# Nanobody variants against Immunity protein 53

The target was Immunity protein 53, or possibly one domain of it. Its modelled binding site combined aromatic and aliphatic side chains on strands with acidic residues, polar loops and part of a helix.

Target sequence: MTTEFWIEKGWGESVDNATIEDTNVAIEEIIKISKEHGTFWVGHNDKEYVLEIHKDLDLFLIYGENQDKKIQTKFVNWDECRHFLEMYFSKDFLGLKEQIKLKAFSNS

Starting nanobody (VHH): EVQLVESGGGLVQPGRSLTLSCAASGFIFRRNAMGWYRQAPGKQRELVAAIAFVSTYYADSVKGRFTISRDNAKNSIYLQMNSLRPEDTALYYCAKAFRFNLYTRGEEDYDYWGQGTQVTVSS

Structure prediction before any mutation:
Amino acid sequence: MTTEFWIEKGWGESVDNATIEDTNVAIEEIIKISKEHGTFWVGHNDKEYVLEIHKDLDLFLIYGENQDKKIQTKFVNWDECRHFLEMYFSKDFLGLKEQIKLKAFSNS
Amino acid sequence: EVQLVESGGGLVQPGRSLTLSCAASGFIFRRNAMGWYRQAPGKQRELVAAIAFVSTYYADSVKGRFTISRDNAKNSIYLQMNSLRPEDTALYYCAKAFRFNLYTRGEEDYDYWGQGTQVTVSS
Repeated sequence: MTTEFWIEKGWGESVDNATIEDTNVAIEEIIKISKEHGTFWVGHNDKEYVLEIHKDLDLFLIYGENQDKKIQTKFVNWDECRHFLEMYFSKDFLGLKEQIKLKAFSNS
Repeated sequence: EVQLVESGGGLVQPGRSLTLSCAASGFIFRRNAMGWYRQAPGKQRELVAAIAFVSTYYADSVKGRFTISRDNAKNSIYLQMNSLRPEDTALYYCAKAFRFNLYTRGEEDYDYWGQGTQVTVSS
């Protein structure tokens, strides 16, 4: 099956033609690995948005035409992370950006 | 097929500036980290600068003088070289990392290389 999405992992091999289920695999893996390699990225072949997800529960959205802009928040558990990923795979990038900003503001 | 074409090299006087360009094709450009390497005669090839999204790296010898940048619309990276010194004389290579490797600063993290563009800094 061909998709528009990809996953990059700090600890392992890339996933081409990624699905939301592949992110569940990535989450299962990141829980088990060391912090030093504990980052994965979810991206799109044609859109600039990239989610950067850390084992210590930091989440970043990279955006901008040259991918030179970044906003961040902290999620409380992996189910919340899955919610952000669901928005990403639905291509709701505006909603995703707003949710990250809103959550970051609430935590400050 | 992956192609990397460097341009912008030349002969310049010490203290001057030069901008190198690298046009890329044959891969999903916005997905990959990219870098500039250089090799002076008789020396090993060394990483000068690298870029992965918002993250940049510079060798200590060029910090504050060189700036790497990326233009995704043109599938290109650039190296702005200011305050050039004779020791910057080298063949400069554009390089493509395979995906997001945590060690994108090592030569083994790069799988395609351009032919290089010569920079000569001399009085």

No binding measurements enter this account: every structure and outcome was predicted. Numbering is sequential along each chain and follows no antibody scheme. Each mutant carried swaps in the binder and was built on, and compared with, the best design so far, called the incumbent.

## The three CDRs and the target's strands

The first mutant combined I28→H in CDR1 with R99→T in CDR3. I28 had rested against target N45, while R99 only grazed target E8 and S14. Predicted binding held steady versus the incumbent. H28 kept the N45 contact and T99 made no lasting one, so little seemed to have been lost.

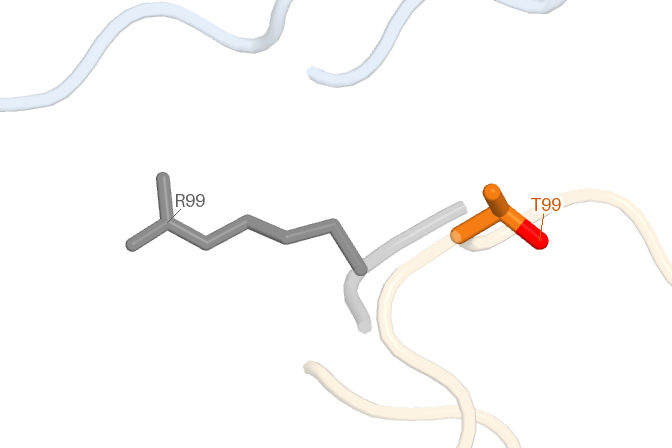
R99→T, with the old binder laid onto the new pose and no target residue near enough to draw; close-ups show old side chains gray, new ones orange and target residues blue. Throughout, dashed lines are the polar contacts of just the one model drawn; a bond that most other predictions lack is treated as absent in the text.

F53→M in CDR2 came with F100→R in CDR3. F53 had lain against target V50, I62 and Q67, and F100 against target W6, E8 and W41. Relative to the incumbent, the pair made a far poorer predicted binder. No reliable pose emerged. Removing both rings from largely nonpolar patches was a plausible cause, though neither swap could be blamed alone.

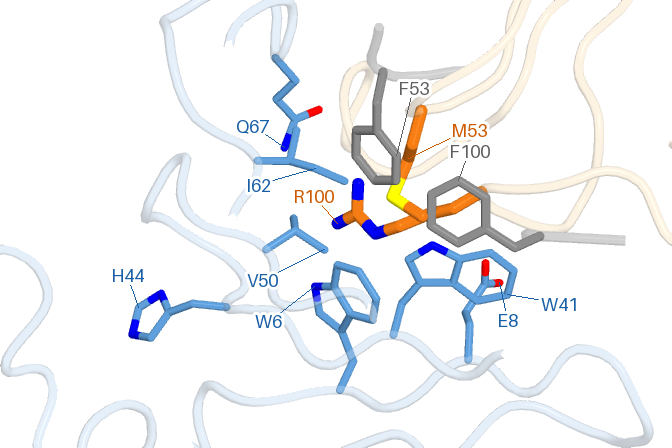
F53→M and F100→R with target W6, E8, W41, V50, I62 and Q67.

R99→E reversed the charge at the fringe of target E8 and S14. It was predicted to leave the binder neither tighter nor looser. E99 brushed target E8 and G12, and binder R30 gained hydrogen bonds to target D46 and Q67. Charge at position 99 apparently mattered little.

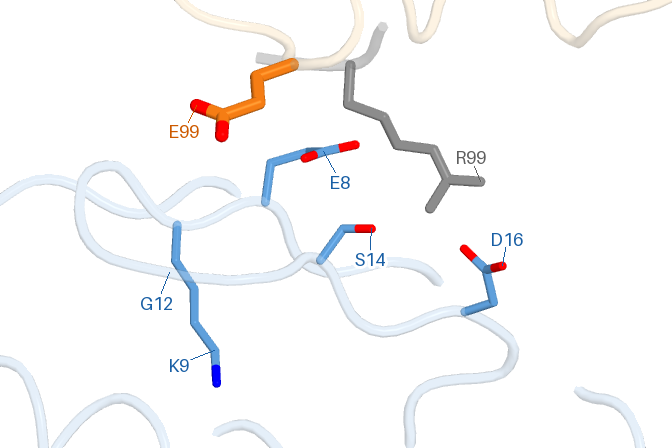
R99→E with target E8, K9, G12, S14 and D16.

R30→G removed a CDR1 side chain that leaned on target Q67, while F53→W enlarged the ring beside target V50, I62 and Q67. Predicted binding went down, and the pose was uncertain. Glycine may have loosened the loop, or tryptophan may have crowded its site.

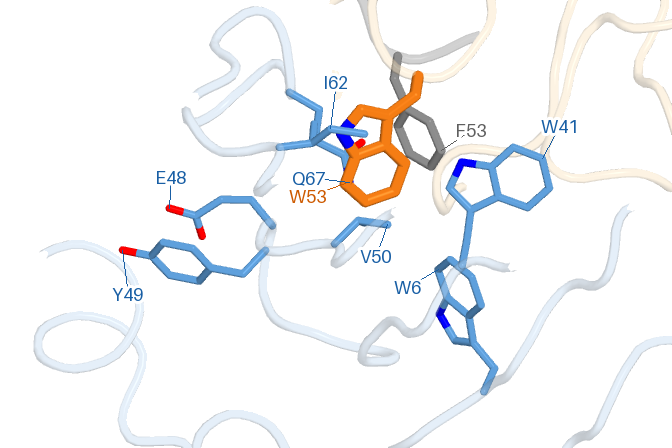
F53→W laid onto the earlier pose, with target W6, W41, V50, I62 and Q67.

V54→T changed the CDR2 residue lying along target strand residues D68, K69 and K70. Predicted binding improved, and this mutant became the incumbent. T54 touched the same residues, so the contacts alone did not explain the gain. Threonine keeps valine's branched shape but has a hydroxyl, which may have suited these charged neighbours.

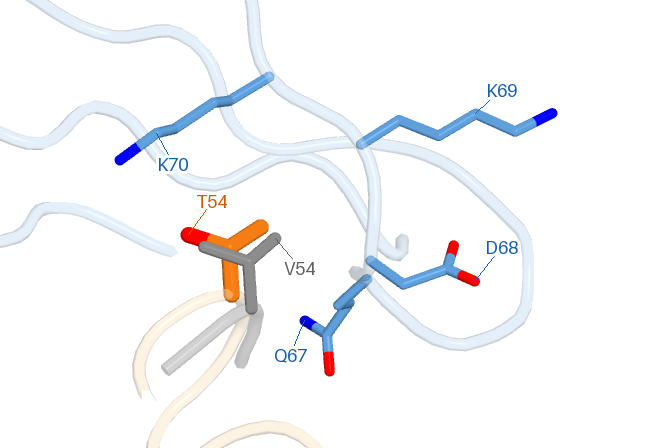
V54→T with target Q67, D68, K69 and K70.

## Around the target's tryptophans and Q67

R31→E replaced a CDR1 arginine that rested on target W6 and formed salt bridges with target E8 and D16. Relative to the incumbent, it made a far poorer binder in the prediction, with no dependable pose. The likely reason was that glutamate both broke the salt bridges and brought a negative charge toward acidic partners.

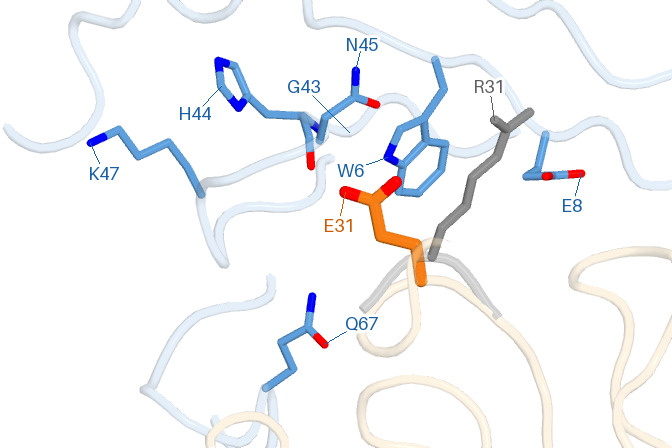
R31→E laid onto the earlier pose, with target W6, E8, H44, N45 and K47.

F100→M put a flexible chain in place of the ring contacting target W6, E8 and W41. The modelled binder came out neither tighter nor looser. M100 retained E8 and W41 but lost W6, suggesting that a nonpolar side chain could serve here without being aromatic.

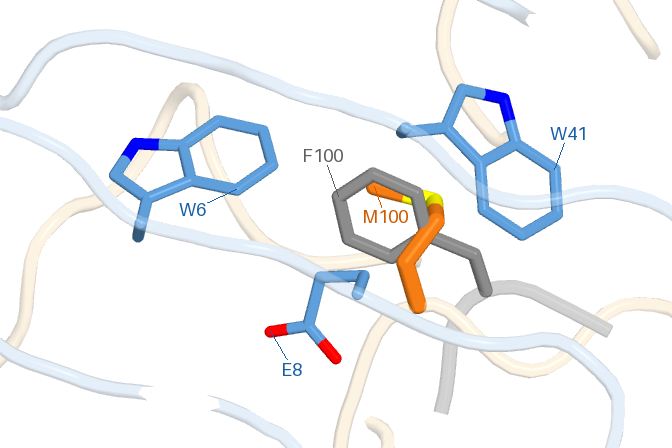
F100→M with target W6, E8 and W41.

R30→S was paired with T104→R in CDR3. In the incumbent, R30 hydrogen-bonded to the backbone of target D46, lay against target Q67 and bonded to it through its own backbone. T104 had no regular partner. Computed binding went down. S30 only skimmed Q67, and R104 found no partner either. The pose shifted, bringing binder F53 onto target W6 but costing binder I28, T54 and N72 their respective contacts with target N45, K69 and E65. Serine may have been too short to anchor CDR1, although R104 could also have contributed.

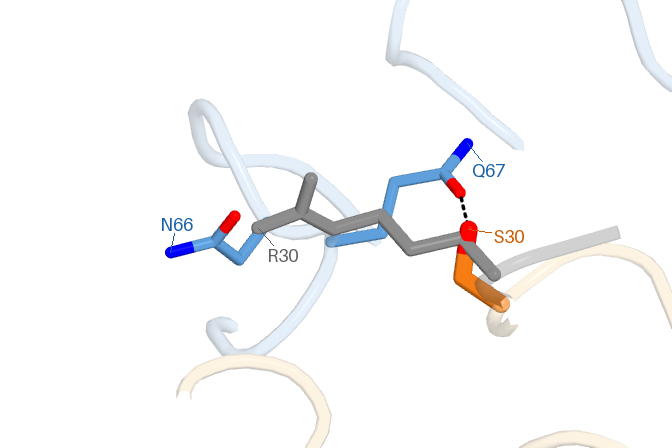
R30→S with target N66 and Q67, the old binder laid onto the new pose.

F100→L set a branched aliphatic side chain where the ring met target W6, E8 and W41. Predicted binding improved, and L100 joined T54 in the incumbent. Its contact partners were unchanged. Leucine may have fitted the surface more closely than phenylalanine while being less flexible than methionine.

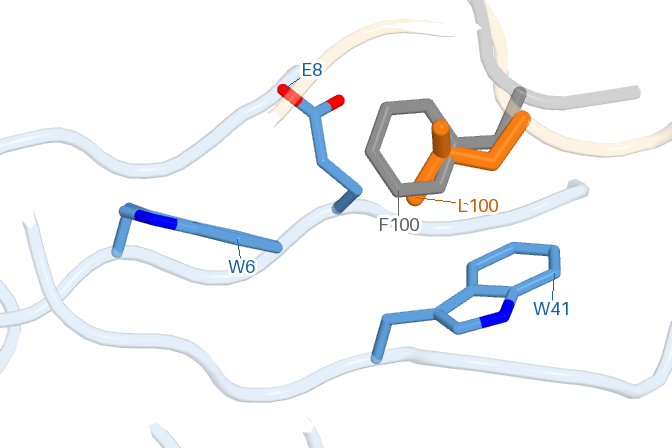
F100→L with target W6, E8 and W41.

F53→I and L100→H were tried together. F53 by now touched target W41 as well as V50, I62 and Q67, and L100 covered target W6, E8 and W41. Relative to the incumbent, the swaps made a far poorer predicted binder. In a shifted pose, both positions lost W41, and I53 left V50 while reaching W6. H100 formed hydrogen bonds with target E8 and D16, but binder R31 lost its salt bridge to E8. The new polar contacts apparently could not repay the disrupted packing.

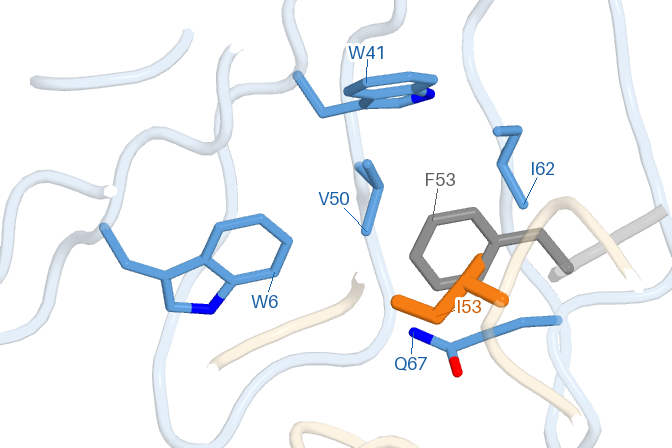
F53→I with target W6, W41, V50, I62 and Q67.

## CDR3 and the patch under CDR2

T104→S trimmed a methyl group from a residue with no consistent target contact. The binder was expected to be neither tighter nor looser. S104 was equally unengaged, which probably explained the indifference.

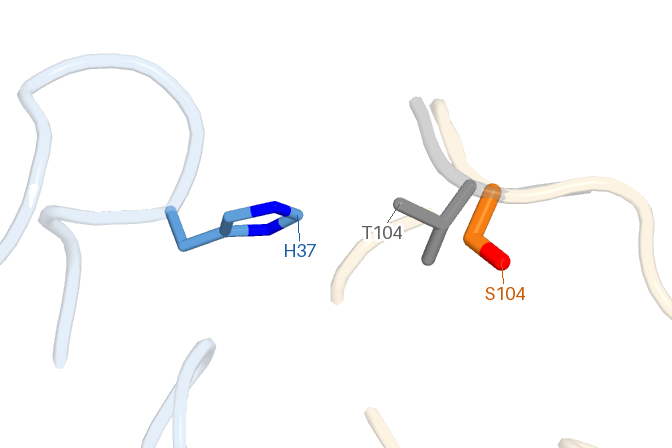
T104→S with target H37.

F53→L exchanged the ring against target W41, V50, I62 and Q67 for a smaller hydrophobic group. Predicted binding went down. L53 no longer reached W41, and binder T54 lost target D68 and K69. A new salt bridge from binder R99 to target E8 did not compensate. This lone swap suggested that position 53 needed phenylalanine's reach or flat shape as well as its hydrophobicity.

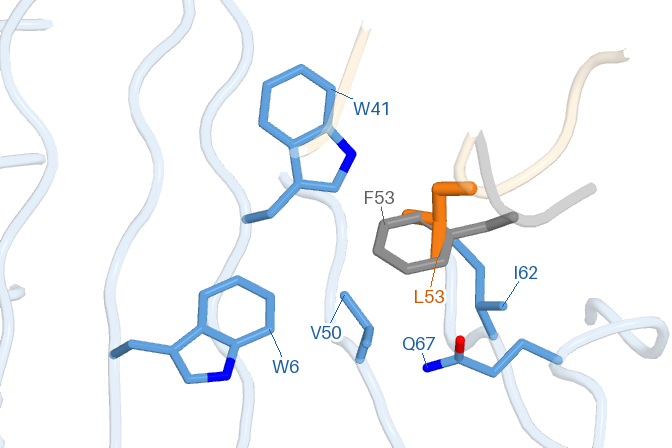
F53→L with target W6, W41, V50, I62 and Q67.

R99→T was combined with T104→Y. R99 had been loosely brushing target K9 through G12, and T104 still lacked a partner. Modelled binding improved, and both swaps entered the incumbent. Y104 lay against target H37, on the helix, and hydrogen-bonded to it. Binder Y103 also settled against H37, while T99 stayed peripheral. Tyrosine's reach was the likelier explanation, since R99→T had appeared in an earlier neutral mutant, but Y104 was never tested alone.

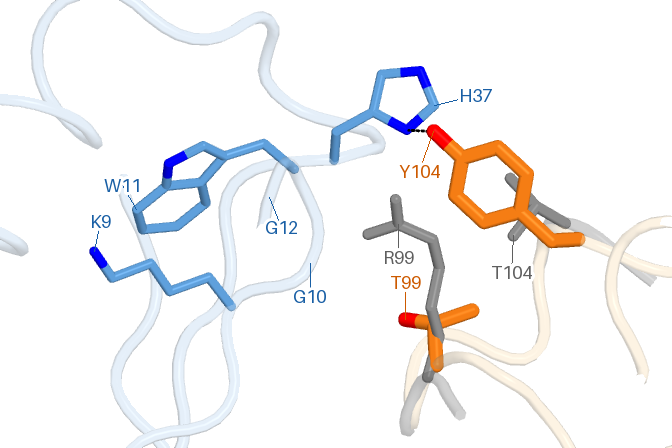
R99→T and T104→Y with target K9, G10, W11, G12 and H37.

F53→E introduced a carboxylate where the ring met target W41, V50, I62 and Q67. Relative to the incumbent, it was predicted to make a far poorer binder, and no trustworthy pose was found. Burying a charge among nonpolar side chains is costly, which probably compounded the loss of the ring.

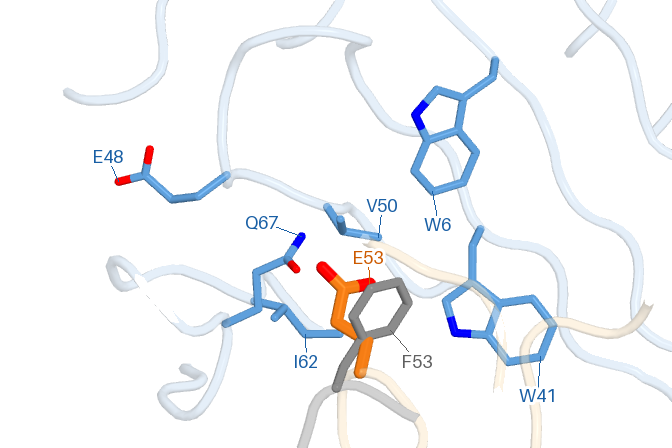
F53→E laid onto the earlier pose, with target W41, E48, V50, I62 and Q67.

## Target H37, W41 and the loop at D46

L100→I moved the branch point of the side chain on target E8 and W41, while Y104→F removed the hydroxyl from the ring bonded to target H37. Together they gave a looser binder in the prediction. Both residues kept their packing partners, but the hydrogen bond to H37 disappeared. That loss, a less comfortable fit for isoleucine, or both could have been responsible.

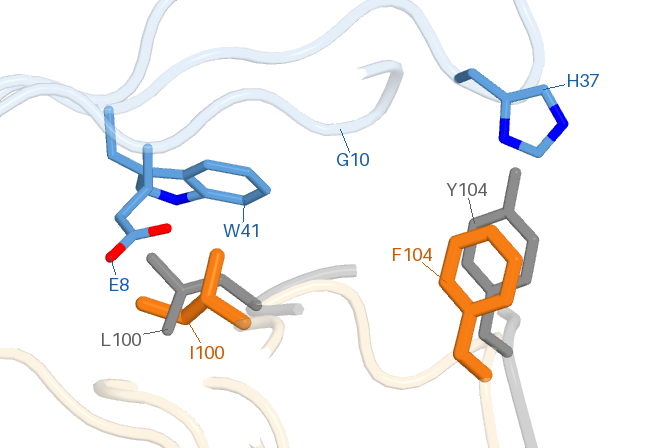
L100→I and Y104→F with target E8, G10, H37 and W41.

R30→K came with Y103→T. R30 had hydrogen-bonded to the backbone of target N45 and D46 and, through its own backbone, to target Q67. Y103 had rested on target H37. Predicted binding stayed flat, and the incumbent was kept. K30 preserved the D46 and Q67 bonds, T103 lost H37, and binder framework residue R70 lost a hydrogen bond to Q67. Lysine seemed an adequate substitute at 30, and the ring at 103 seemed dispensable.

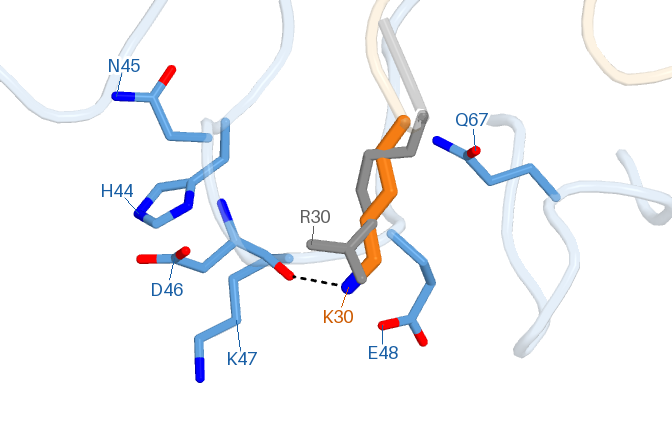
R30→K with target N45, D46, K47, E48 and Q67.

L100→G removed the side chain lying on target E8 and W41. Predicted binding deteriorated sharply versus the incumbent. G100 made only a backbone hydrogen bond to E8. Binder N101 took up contact with W41, while binder R30, R31 and N72 each lost an interaction. Missing nonpolar bulk and a more flexible CDR3 were the likely causes.

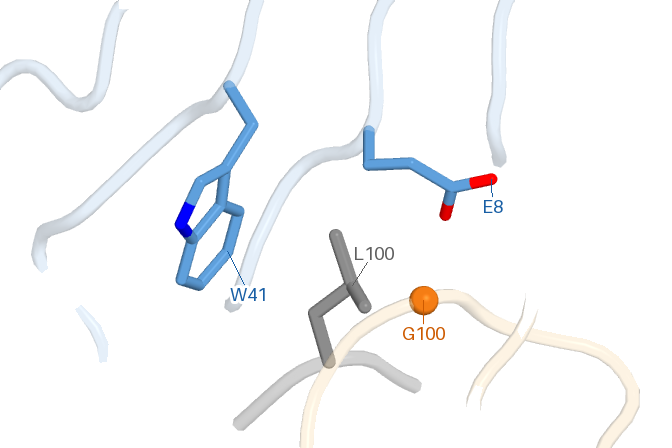
L100→G with target E8 and W41.

## The whole interface

The best design of the series carried V54→T, R99→T, F100→L and T104→Y. It was predicted to bind far better than the start, with a confidently modelled interface.

Final sequence: EVQLVESGGGLVQPGRSLTLSCAASGFIFRRNAMGWYRQAPGKQRELVAAIAFTSTYYADSVKGRFTISRDNAKNSIYLQMNSLRPEDTALYYCAKAFTLNLYYRGEEDYDYWGQGTQVTVSS

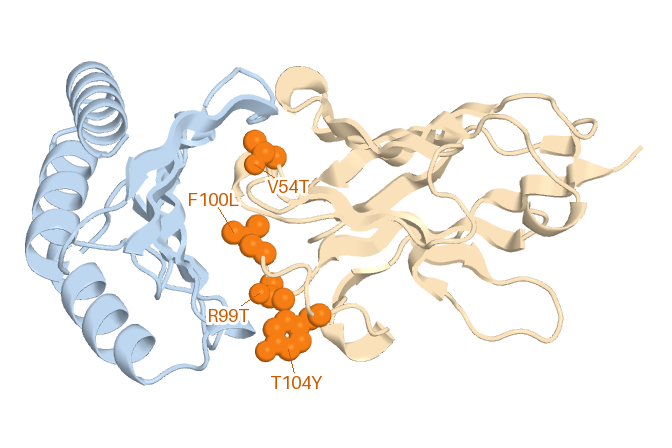
The final complex, with the target pale blue, the binder pale orange and side chains that differ from the start as orange spheres.

The predictions favored an interface built on binder positions 31, 53 and 100: arginine at 31 to pair with target E8 and D16, phenylalanine at 53 to span target W41, V50 and I62, and leucine at 100 against target E8 and W41. Phenylalanine and methionine were workable but weaker choices at 100.

Around that core, they favored threonine at 54 along target D68 to K70 and, on evidence from paired swaps only, tyrosine at 104 against target H37 and a long basic side chain at 30 near target D46. Binder framework residues R70 and N72 added hydrogen bonds to the target's E65 to Q67 loop but were never varied. Positions 28, 99 and 103 appeared tolerant of the swaps tried. The clearest things to avoid were an acid at 31 or 53, a smaller aliphatic side chain at 53, and glycine at 100. Polar or charged residues at 100 and very short ones at 30 also fared poorly, though only in combination with other swaps.